# Side-chain replacements in a nanobody directed at a Rieske protein

The nanobody covered a patch of strands and loops on a Rieske (2Fe-2S) protein from Pseudomonadota, where three phenylalanines lay among cysteine-bearing loops and charged side chains.

Target sequence: MKHDTTKNAETGDVAAPCCRQRRDAVKAVMVATVMMGSGMRTVSAQPDAADAPPQPGDRLVSMDSEGAPVALRVSDIPLTSKPVRAQPFVPAEKMVRDGSRLSRVILMRFDPASLDAETRARSADGVLAYSAVCTHQGCEVSEWDASGGAMFCFCHFSKFDPLKSGEVTAGPAGRRLPWLPLKSDNGELVVAGEFSSTPGVRKS

Starting nanobody (VHH): QLQLVESGGGLVQAGGSLRLSCTASGSYTIIGWFRQGPGKEREFVAVIRAIDGSTYYVDSVKGRFTISRDNAKNTLYLQMNSLKSEDTAVYYCAASNSPRGIFDYWGKGTRVTVSS

Here is the predicted structure of the unmutated complex.
Amino acid sequence: MKHDTTKNAETGDVAAPCCRQRRDAVKAVMVATVMMGSGMRTVSAQPDAADAPPQPGDRLVSMDSEGAPVALRVSDIPLTSKPVRAQPFVPAEKMVRDGSRLSRVILMRFDPASLDAETRARSADGVLAYSAVCTHQGCEVSEWDASGGAMFCFCHFSKFDPLKSGEVTAGPAGRRLPWLPLKSDNGELVVAGEFSSTPGVRKS
Amino acid sequence: QLQLVESGGGLVQAGGSLRLSCTASGSYTIIGWFRQGPGKEREFVAVIRAIDGSTYYVDSVKGRFTISRDNAKNTLYLQMNSLKSEDTAVYYCAASNSPRGIFDYWGKGTRVTVSS
Repeated sequence: MKHDTTKNAETGDVAAPCCRQRRDAVKAVMVATVMMGSGMRTVSAQPDAADAPPQPGDRLVSMDSEGAPVALRVSDIPLTSKPVRAQPFVPAEKMVRDGSRLSRVILMRFDPASLDAETRARSADGVLAYSAVCTHQGCEVSEWDASGGAMFCFCHFSKFDPLKSGEVTAGPAGRRLPWLPLKSDNGELVVAGEFSSTPGVRKS
Repeated sequence: QLQLVESGGGLVQAGGSLRLSCTASGSYTIIGWFRQGPGKEREFVAVIRAIDGSTYYVDSVKGRFTISRDNAKNTLYLQMNSLKSEDTAVYYCAASNSPRGIFDYWGKGTRVTVSS
């Protein structure tokens, strides 16, 4: 009988925290870390913070820019254009929540007058945020089909309407794309709540 | 490293046809064509999935453009018929070898100009 290192490793985003299962050496290090970490990491709740979903008060930073993270503003999001890929950013910690793909969002900006009241209330001056992770099989939602008015991903061409709360309009996705409420704080984009539902593939 | 090299762009009259080629130096899961017209953002045109050959087109080119592959040459084609002035753009070959469908590999582009 052999102990291979692969059991439970199937969980993509759990980059090993619950399963910080880095073998026996990791367990031994954990014991020593607890002793040494009591002076260093006792306050640092680190593994959970970067792995956490977007939370109220988070800013958003572009995934496509280089250098130090810069909080996105409403004016940085072009009207009716290809989605801007973004991640949550915690200013007090200078920390991007990049520990899980499930925290990734896409941003699109529309004229606020073109939004229904419910959708406009979730927007930051017309900027809408949605999960970047397709509800079909977890592909990235990164494109905009202007002729059809839909966000979509290339794996199986699931389409989602940003003006109808992420409703599926084509393809095999069985559930709308979750929205993330935003607000504007002096022109900065600020997360105003949690995702409307669990991002990504739902267990059935 | 996947490298993509486009060719076949040029000047063509409205109503005419042109065929673009893209030679890939490696494997991919999805490959296709994007274009950027003057003063516009880059937009999706057509893609083909490697595993099953399924294709998808933006509505504005359906019925006029055909994407295809020659797997022996690892070459992607875009046959463009009934060309219109609004098809004037730099056409980019792009590919993904990610399970998430992210296009990380891009060619330098080939220019297509449709004159009236």

Residues were numbered sequentially along each chain, not by an antibody convention. All interfaces were modelled, and effects on binding were computed rather than measured.

Initially, binder Ile30, Phe34, Phe44, Val47 and Phe103 surrounded target Phe154. Each round modified the parent sequence, meaning the best design up to that point.

## Round 1

The binder replacements were Ile30 to Leu, Pro99 to Leu and Arg100 to Ser. Ile30 had rested on target Phe154, Pro99 had grazed Cys139 and Cys155, and Arg100 had contacted target Arg101 and the Glu140 backbone.

Predicted affinity increased, and the variant became the parent sequence. Leu30 retained target Phe154, Leu99 lay against Cys155, and Ser100 made a backbone hydrogen bond with Ser142. Removing repulsion between two arginines and adding nonpolar contact may both have helped.

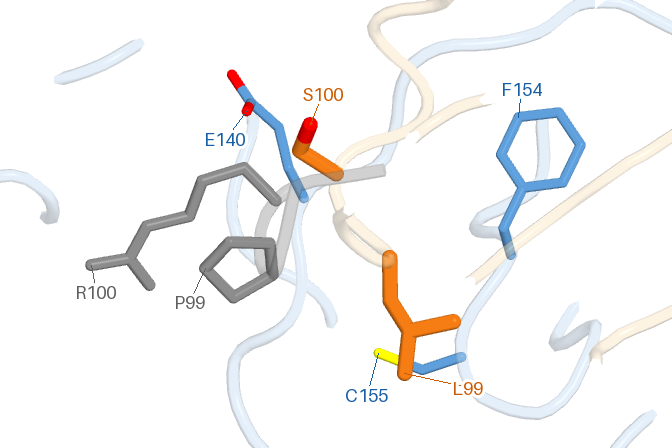
Arg100 to Ser and Pro99 to Leu near target Glu140, Phe154 and Cys155, with old side chains gray (overlaid on the new pose), new ones orange and target residues blue. Each close-up shows one of several predicted models, with close polar atoms joined by dashes; the description keeps to bonds found in a majority of the models.

## Round 2

Tyr28 to Val was paired with Ile102 to Thr. Tyr28 had lacked a stable contact, whereas Ile102 had leaned on target Arg85.

Predicted binding was reduced, and the parent sequence stood. In a shifted pose, Thr102 hydrogen-bonded to target Glu140, but binder Asp59 lost backbone bonds with target Asp145 and Ser147, possibly outweighing the gains.

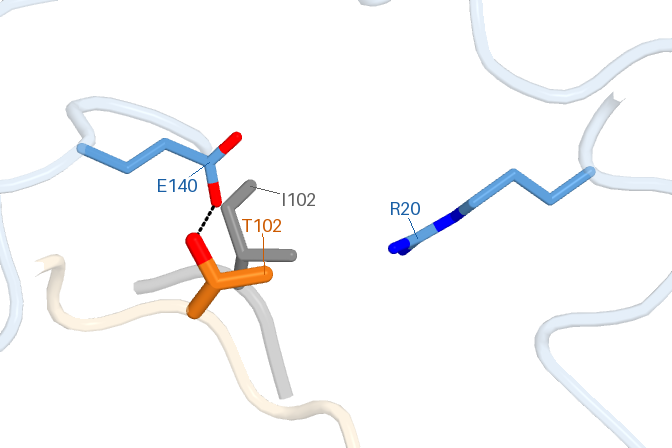
Ile102 to Thr near target Arg20 and Glu140, with the old binder overlaid on the new pose.

## Round 3

Ile51 to Glu and Ser98 to Pro altered two binder positions that had made no consistent contact with the target.

The variant was far more likely to bind, by the model, and both replacements were kept. Neither new residue engaged the target, but the binder shifted, bringing Leu30 against target Cys155 and Phe34 against target Phe154. Proline may have stiffened its loop, although the contacts did not explain so large a gain.

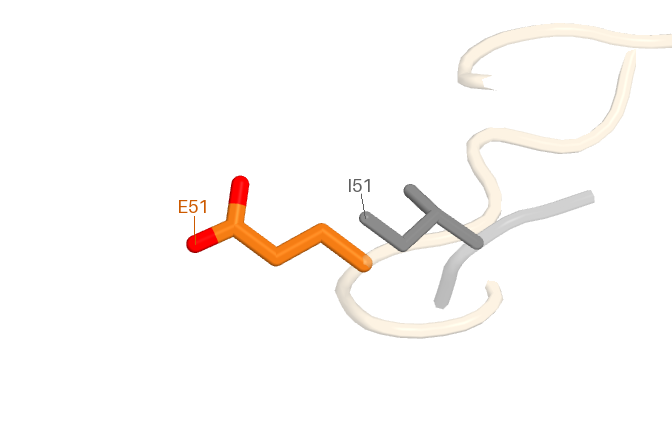
Ile51 to Glu, with no target residue near enough to draw.

## Round 4

This round combined Leu30 to Ile, Leu99 to Gly and Ser100 to Leu. Leu30 had touched target Phe154 and Cys155, Leu99 had covered Cys139 and Cys155, and Ser100 had bonded to Glu140, backbone to backbone.

Predicted affinity decreased, so nothing was retained. Ile30 and Leu100 preserved those contacts, but Gly99 only brushed the cysteines as the pose moved. Losing the side chain at 99 was a plausible cause.

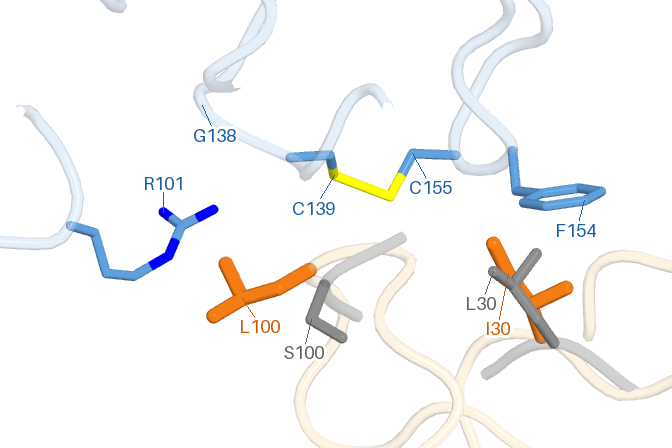
Ser100 to Leu and Leu30 to Ile near target Arg101, Cys139, Phe154 and Cys155.

## Round 5

The binder received Leu30 to Trp, Arg49 to Asn and Thr55 to Leu. Leu30 had adjoined target Phe154 and Cys155, Arg49 had bonded to the Cys155 backbone and touched His156, and Thr55 had skimmed Phe157.

The set was expected to reduce affinity greatly and was discarded. No reliable pose emerged. Tryptophan may have crowded the site, or asparagine may have been too short to reach the target backbone.

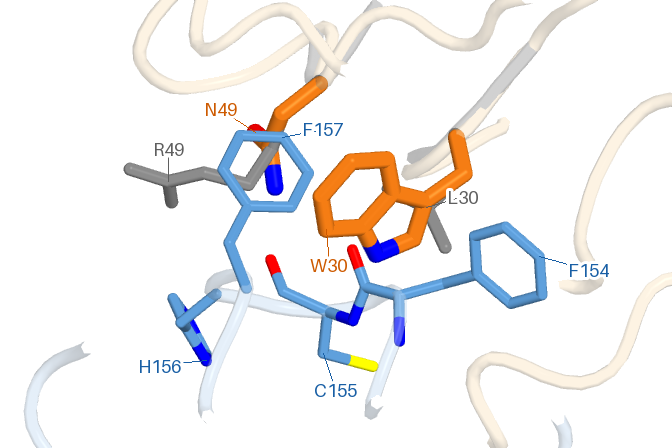
Leu30 to Trp and Arg49 to Asn, overlaid on the earlier pose near target Phe154, Cys155, His156 and Phe157.

## Round 6

Leu99 to Pro and Ser100 to Arg restored two starting residues. Leu99 had contacted target Cys139 and Cys155, and Ser100 the Glu140 backbone.

Predicted binding was sharply reduced, leaving the parent sequence in place. The variant could not be positioned confidently, but the result suggested that this pair of positions had contributed to the gain in round 1.

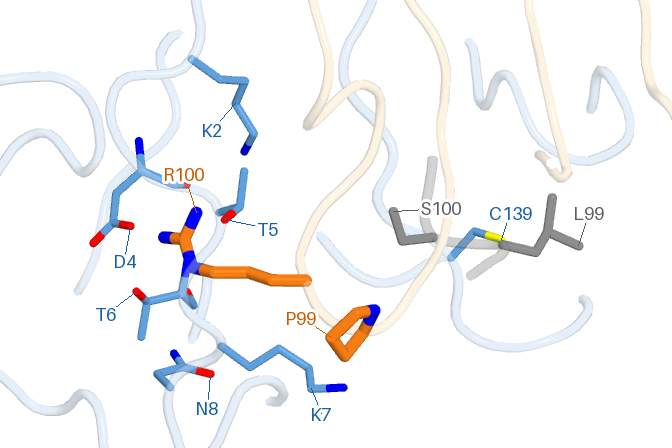
Ser100 to Arg and Leu99 to Pro, overlaid on the earlier pose near target Cys139 and N-terminal residues including Thr5.

## Round 7

The replacements were Leu30 to Val, Glu51 to Asp, Leu99 to Arg and Ser100 to Tyr. Between them, the leucines had covered target Cys139, Phe154 and Cys155. Ser100 had bonded to Glu140, and Glu51 had lacked a partner.

By the model, this variant was much less likely to bind, and it was dropped. Its placement was uncertain, though a charged arginine might have been a poor match for the cysteines.

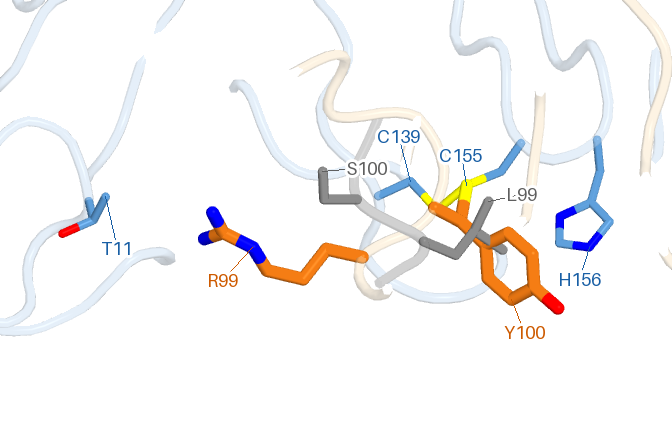
Ser100 to Tyr and Leu99 to Arg near target Thr11, Cys139, Cys155 and His156.

## Round 8

Val47 to Met, Thr55 to Met and Phe103 to Asp were introduced together. Val47 and, marginally, Thr55 had touched target Phe157, while Phe103 had rested against Phe154.

Predicted affinity decreased steeply, and the parent sequence was kept. No dependable complex was obtained. Exchanging an aromatic ring for a carboxylate beside target Phe154 was one likely penalty.

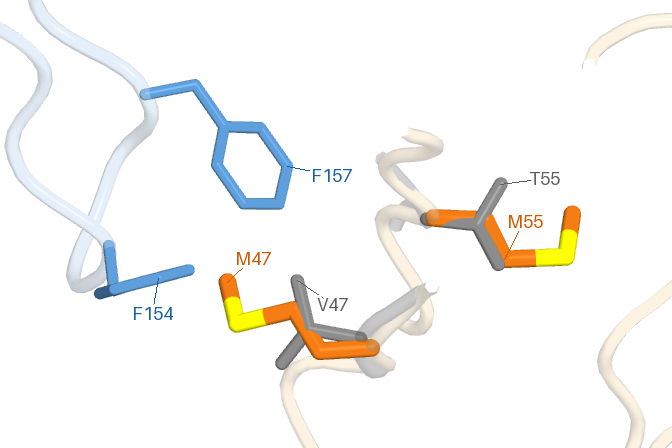
Val47 to Met and Thr55 to Met, overlaid on the earlier pose near target Phe154 and Phe157.

## Round 9

This variant carried Tyr28 to Val, Arg49 to Gln, Ser54 to Ala and Asp104 to Gln. Arg49 had engaged target Cys155 and His156, Ser54 had touched Phe157, Asp104 had grazed Thr5, and Tyr28 had made no lasting contact.

Predicted binding was improved, and all four entered the parent sequence. Gln49 kept the Cys155 backbone bond and His156 contact and added Phe157, suggesting that a neutral donor sufficed. In the adjusted pose, binder Val47 regained target Phe154, while Leu30 and Leu99 left Cys155. No single replacement could be credited.

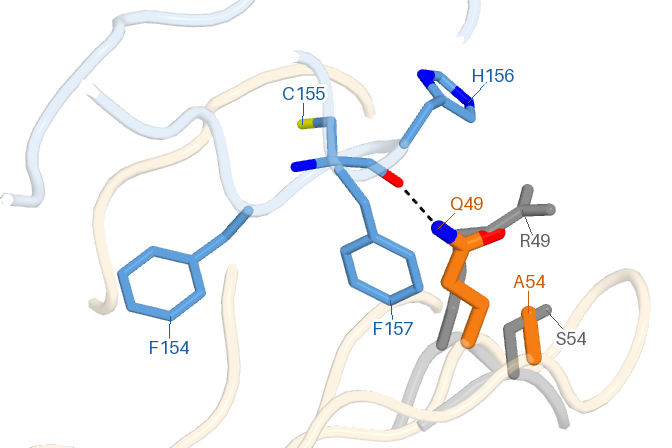
Arg49 to Gln and Ser54 to Ala near target Phe154, Cys155, His156 and Phe157.

## Round 10

Tyr56 to Thr accompanied Ile102 to Tyr. Tyr56 had hydrogen-bonded to target Asp145 and Lys159 while lying against Phe152 and Phe157. Ile102 had contacted target Arg85 and Glu140.

A large decrease in predicted affinity excluded the pair. Tyr102 kept its partners and Thr56 still touched the phenylalanines, but both hydrogen bonds vanished, probably because threonine lacked tyrosine's reach.

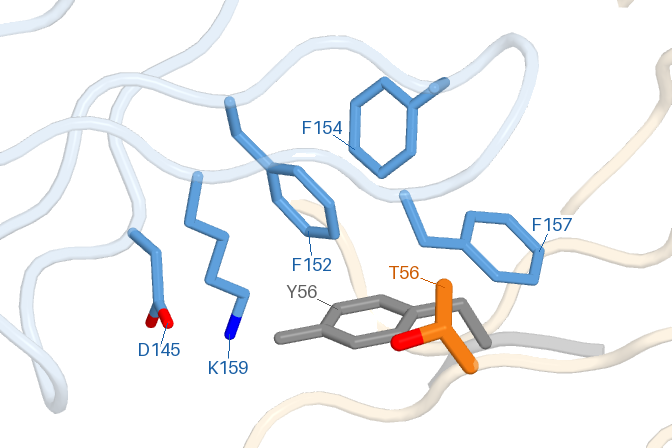
Tyr56 to Thr near target Asp145, Phe152, Phe154, Phe157 and Lys159.

## Round 11

The replacements were Thr55 to Val, Ser100 to Ile, Gly101 to Met and Ile102 to Ser. Ser100 and Gly101 had formed backbone bonds with target Glu140 and Ser142, respectively. Ile102 had touched target Arg85 and Glu140, and Thr55 had brushed Phe157.

Predicted binding was greatly reduced, and none was adopted. Met101 reached target Cys139 in an altered pose, but both backbone bonds and the Arg85 contact disappeared. Bulkier residues may have reshaped the binder loop.

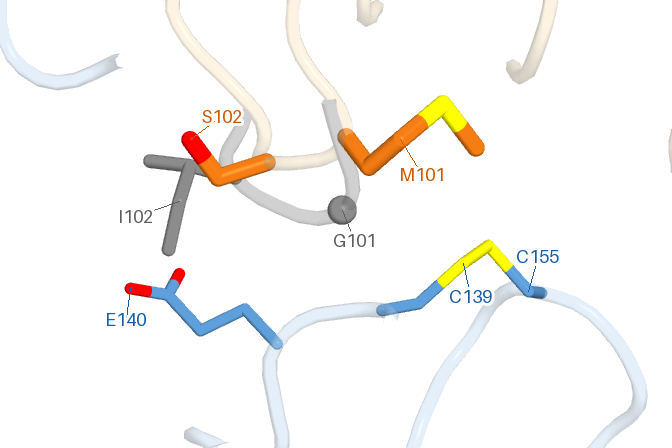
Gly101 to Met and Ile102 to Ser near target Cys139, Glu140 and Cys155, with the old binder overlaid on the new pose.

## Round 12

Leu30 to Ile, Thr55 to Tyr and Leu99 to Ile were combined. Leu30 had touched target Phe154, Thr55 had skimmed Phe157, and Leu99 had lain against Gln137 and Cys139.

The model rated binding far less likely, so the parent sequence remained. Ile30 contacted target Cys155 instead, Tyr55 stayed peripheral, and Ile99 scarcely reached Cys139. Branching nearer the backbone may have fitted these sites poorly.

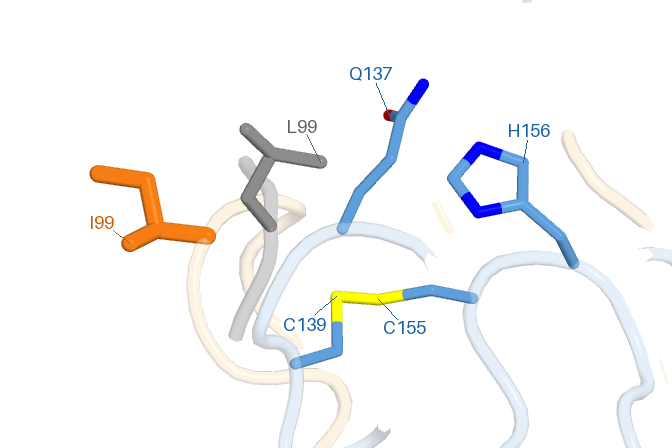
Leu99 to Ile near target Gln137, Cys139, Cys155 and His156.

## Round 13

Leu30 to Trp and Phe103 to Val changed two binder residues that had flanked target Phe154.

The pair was expected to reduce affinity severely and was set aside. Without a trustworthy pose, crowding by tryptophan and lost aromatic contact both remained possible explanations.

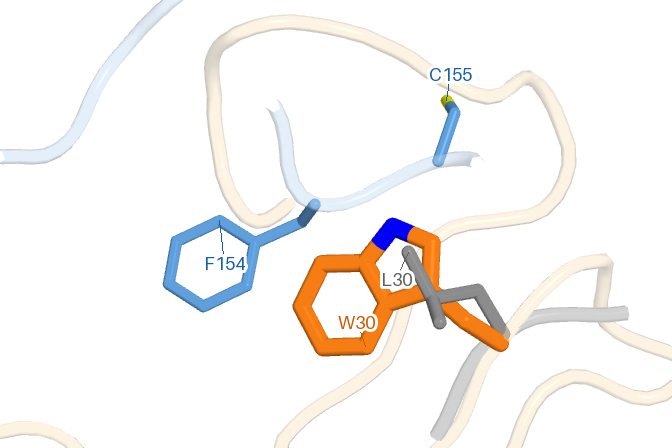
Leu30 to Trp, overlaid on the earlier pose near target Phe154 and Cys155.

## Round 14

Ala54 to Val was made alongside Leu99 to Ile. Ala54 had grazed target Phe157, and Leu99 had contacted Gln137 and Cys139.

Predicted affinity decreased markedly, and neither was kept. Val54 had no stable partner and Ile99 made only glancing contacts. Binder Tyr56 and Gly101 lost their bonds to target Asp145 and Ser142. Together with round 12, this suggested a preference for leucine's shape at 99.

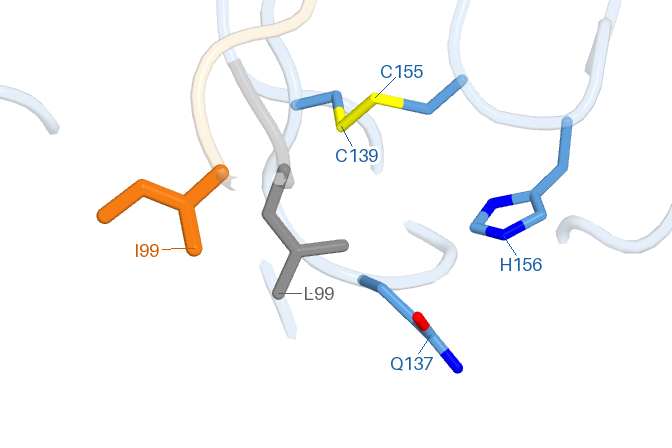
Leu99 to Ile beside target Gln137, Cys139, Cys155 and His156.

## Round 15

Leu30 to Val was coupled with Gln49 to Arg. Leu30 had rested on target Phe154, while Gln49 had engaged Cys155, His156 and Phe157.

Predicted binding was much reduced, and the parent sequence stood. Val30 hardly reached target Phe154, and Arg49 kept the Cys155 bond but lost Phe157. Thinner coverage of both rings probably contributed.

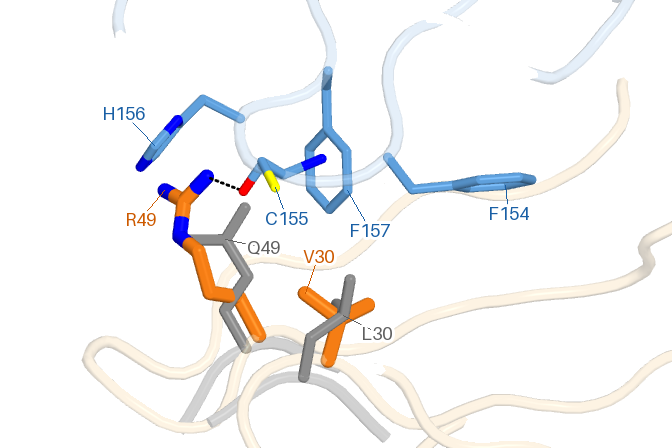
Gln49 to Arg and Leu30 to Val near target Phe154, Cys155, His156 and Phe157.

## Round 16

The binder received Gln49 to Ser, Tyr56 to Trp, Ser100 to Lys and Ile102 to Tyr. The first three had supplied hydrogen bonds to target Cys155, Asp145, Lys159 and Glu140, and Ile102 had touched Arg85 and Glu140.

The variant was far less likely to bind, by the model, and was discarded. No credible pose was found, perhaps because several polar anchors were disturbed at once.

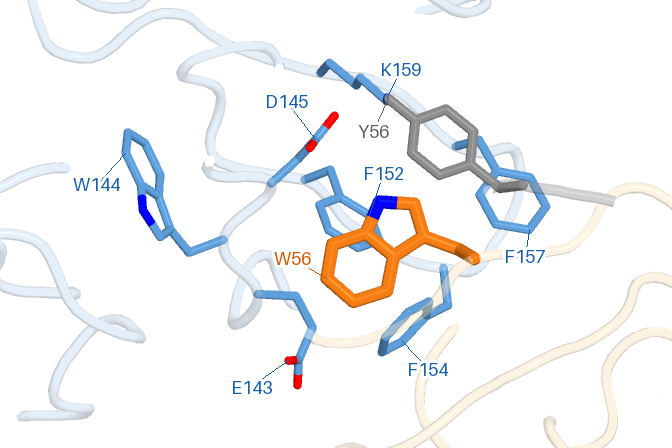
Tyr56 to Trp near target Asp145, Phe152, Phe154, Phe157 and Lys159.

## Round 17

The replacements were Tyr56 to His, Ser100 to Tyr and Phe103 to Trp. Tyr56 had bonded to target Asp145 and Lys159, Ser100 had bonded to Glu140, and Phe103 had touched Phe154.

Predicted affinity decreased greatly, and the parent sequence was retained. In the shifted pose, His56 and Trp103 still met target phenylalanines, but those three hydrogen bonds were gone. Aromatic contact alone appeared insufficient.

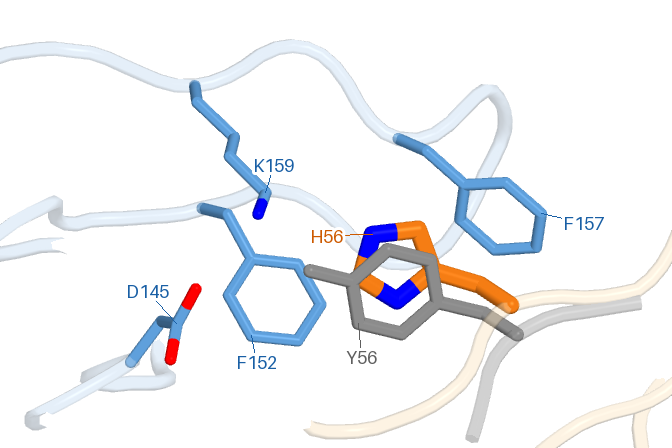
Tyr56 to His near target Asp145, Phe152, Phe157 and Lys159.

## The resulting design and the target's preferences

The best design arose in round 9 and combined the replacements from rounds 1, 3 and 9. Its interface was modelled with confidence, and predicted binding was greatly improved over the start.

Final sequence: QLQLVESGGGLVQAGGSLRLSCTASGSVTLIGWFRQGPGKEREFVAVIQAEDGATYYVDSVKGRFTISRDNAKNTLYLQMNSLKSEDTAVYYCAASNPLSGIFQYWGKGTRVTVSS

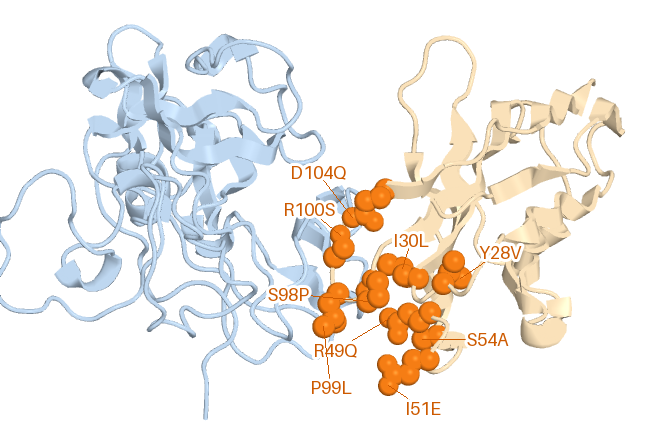
The final complex, with the target pale blue, the binder pale orange and side chains differing from the start as orange spheres.

The predictions favored nonpolar cover for target Phe154, supplied by binder Leu30, Phe44, Val47 and Phe103. Beside it, they favored side chains that both packed and hydrogen-bonded: Gln49 reaching the target Cys155 backbone, and Tyr56 reaching Asp145 and Lys159. Along the binder loop, they favored Leu99 against target Gln137 and Cys139, small Ser100 and Gly101 for backbone bonding, and Ile102 against target Arg85 and Glu140. Binder Glu51 and Pro98 helped as a pair without steady contacts.

Choices to avoid, by the model, included β-branched residues or tryptophan at binder position 30, loss of Tyr56, Leu99 or Phe103, and bulky residues at 100 or 101. Because replacements always came in groups, each positional preference remained an inference.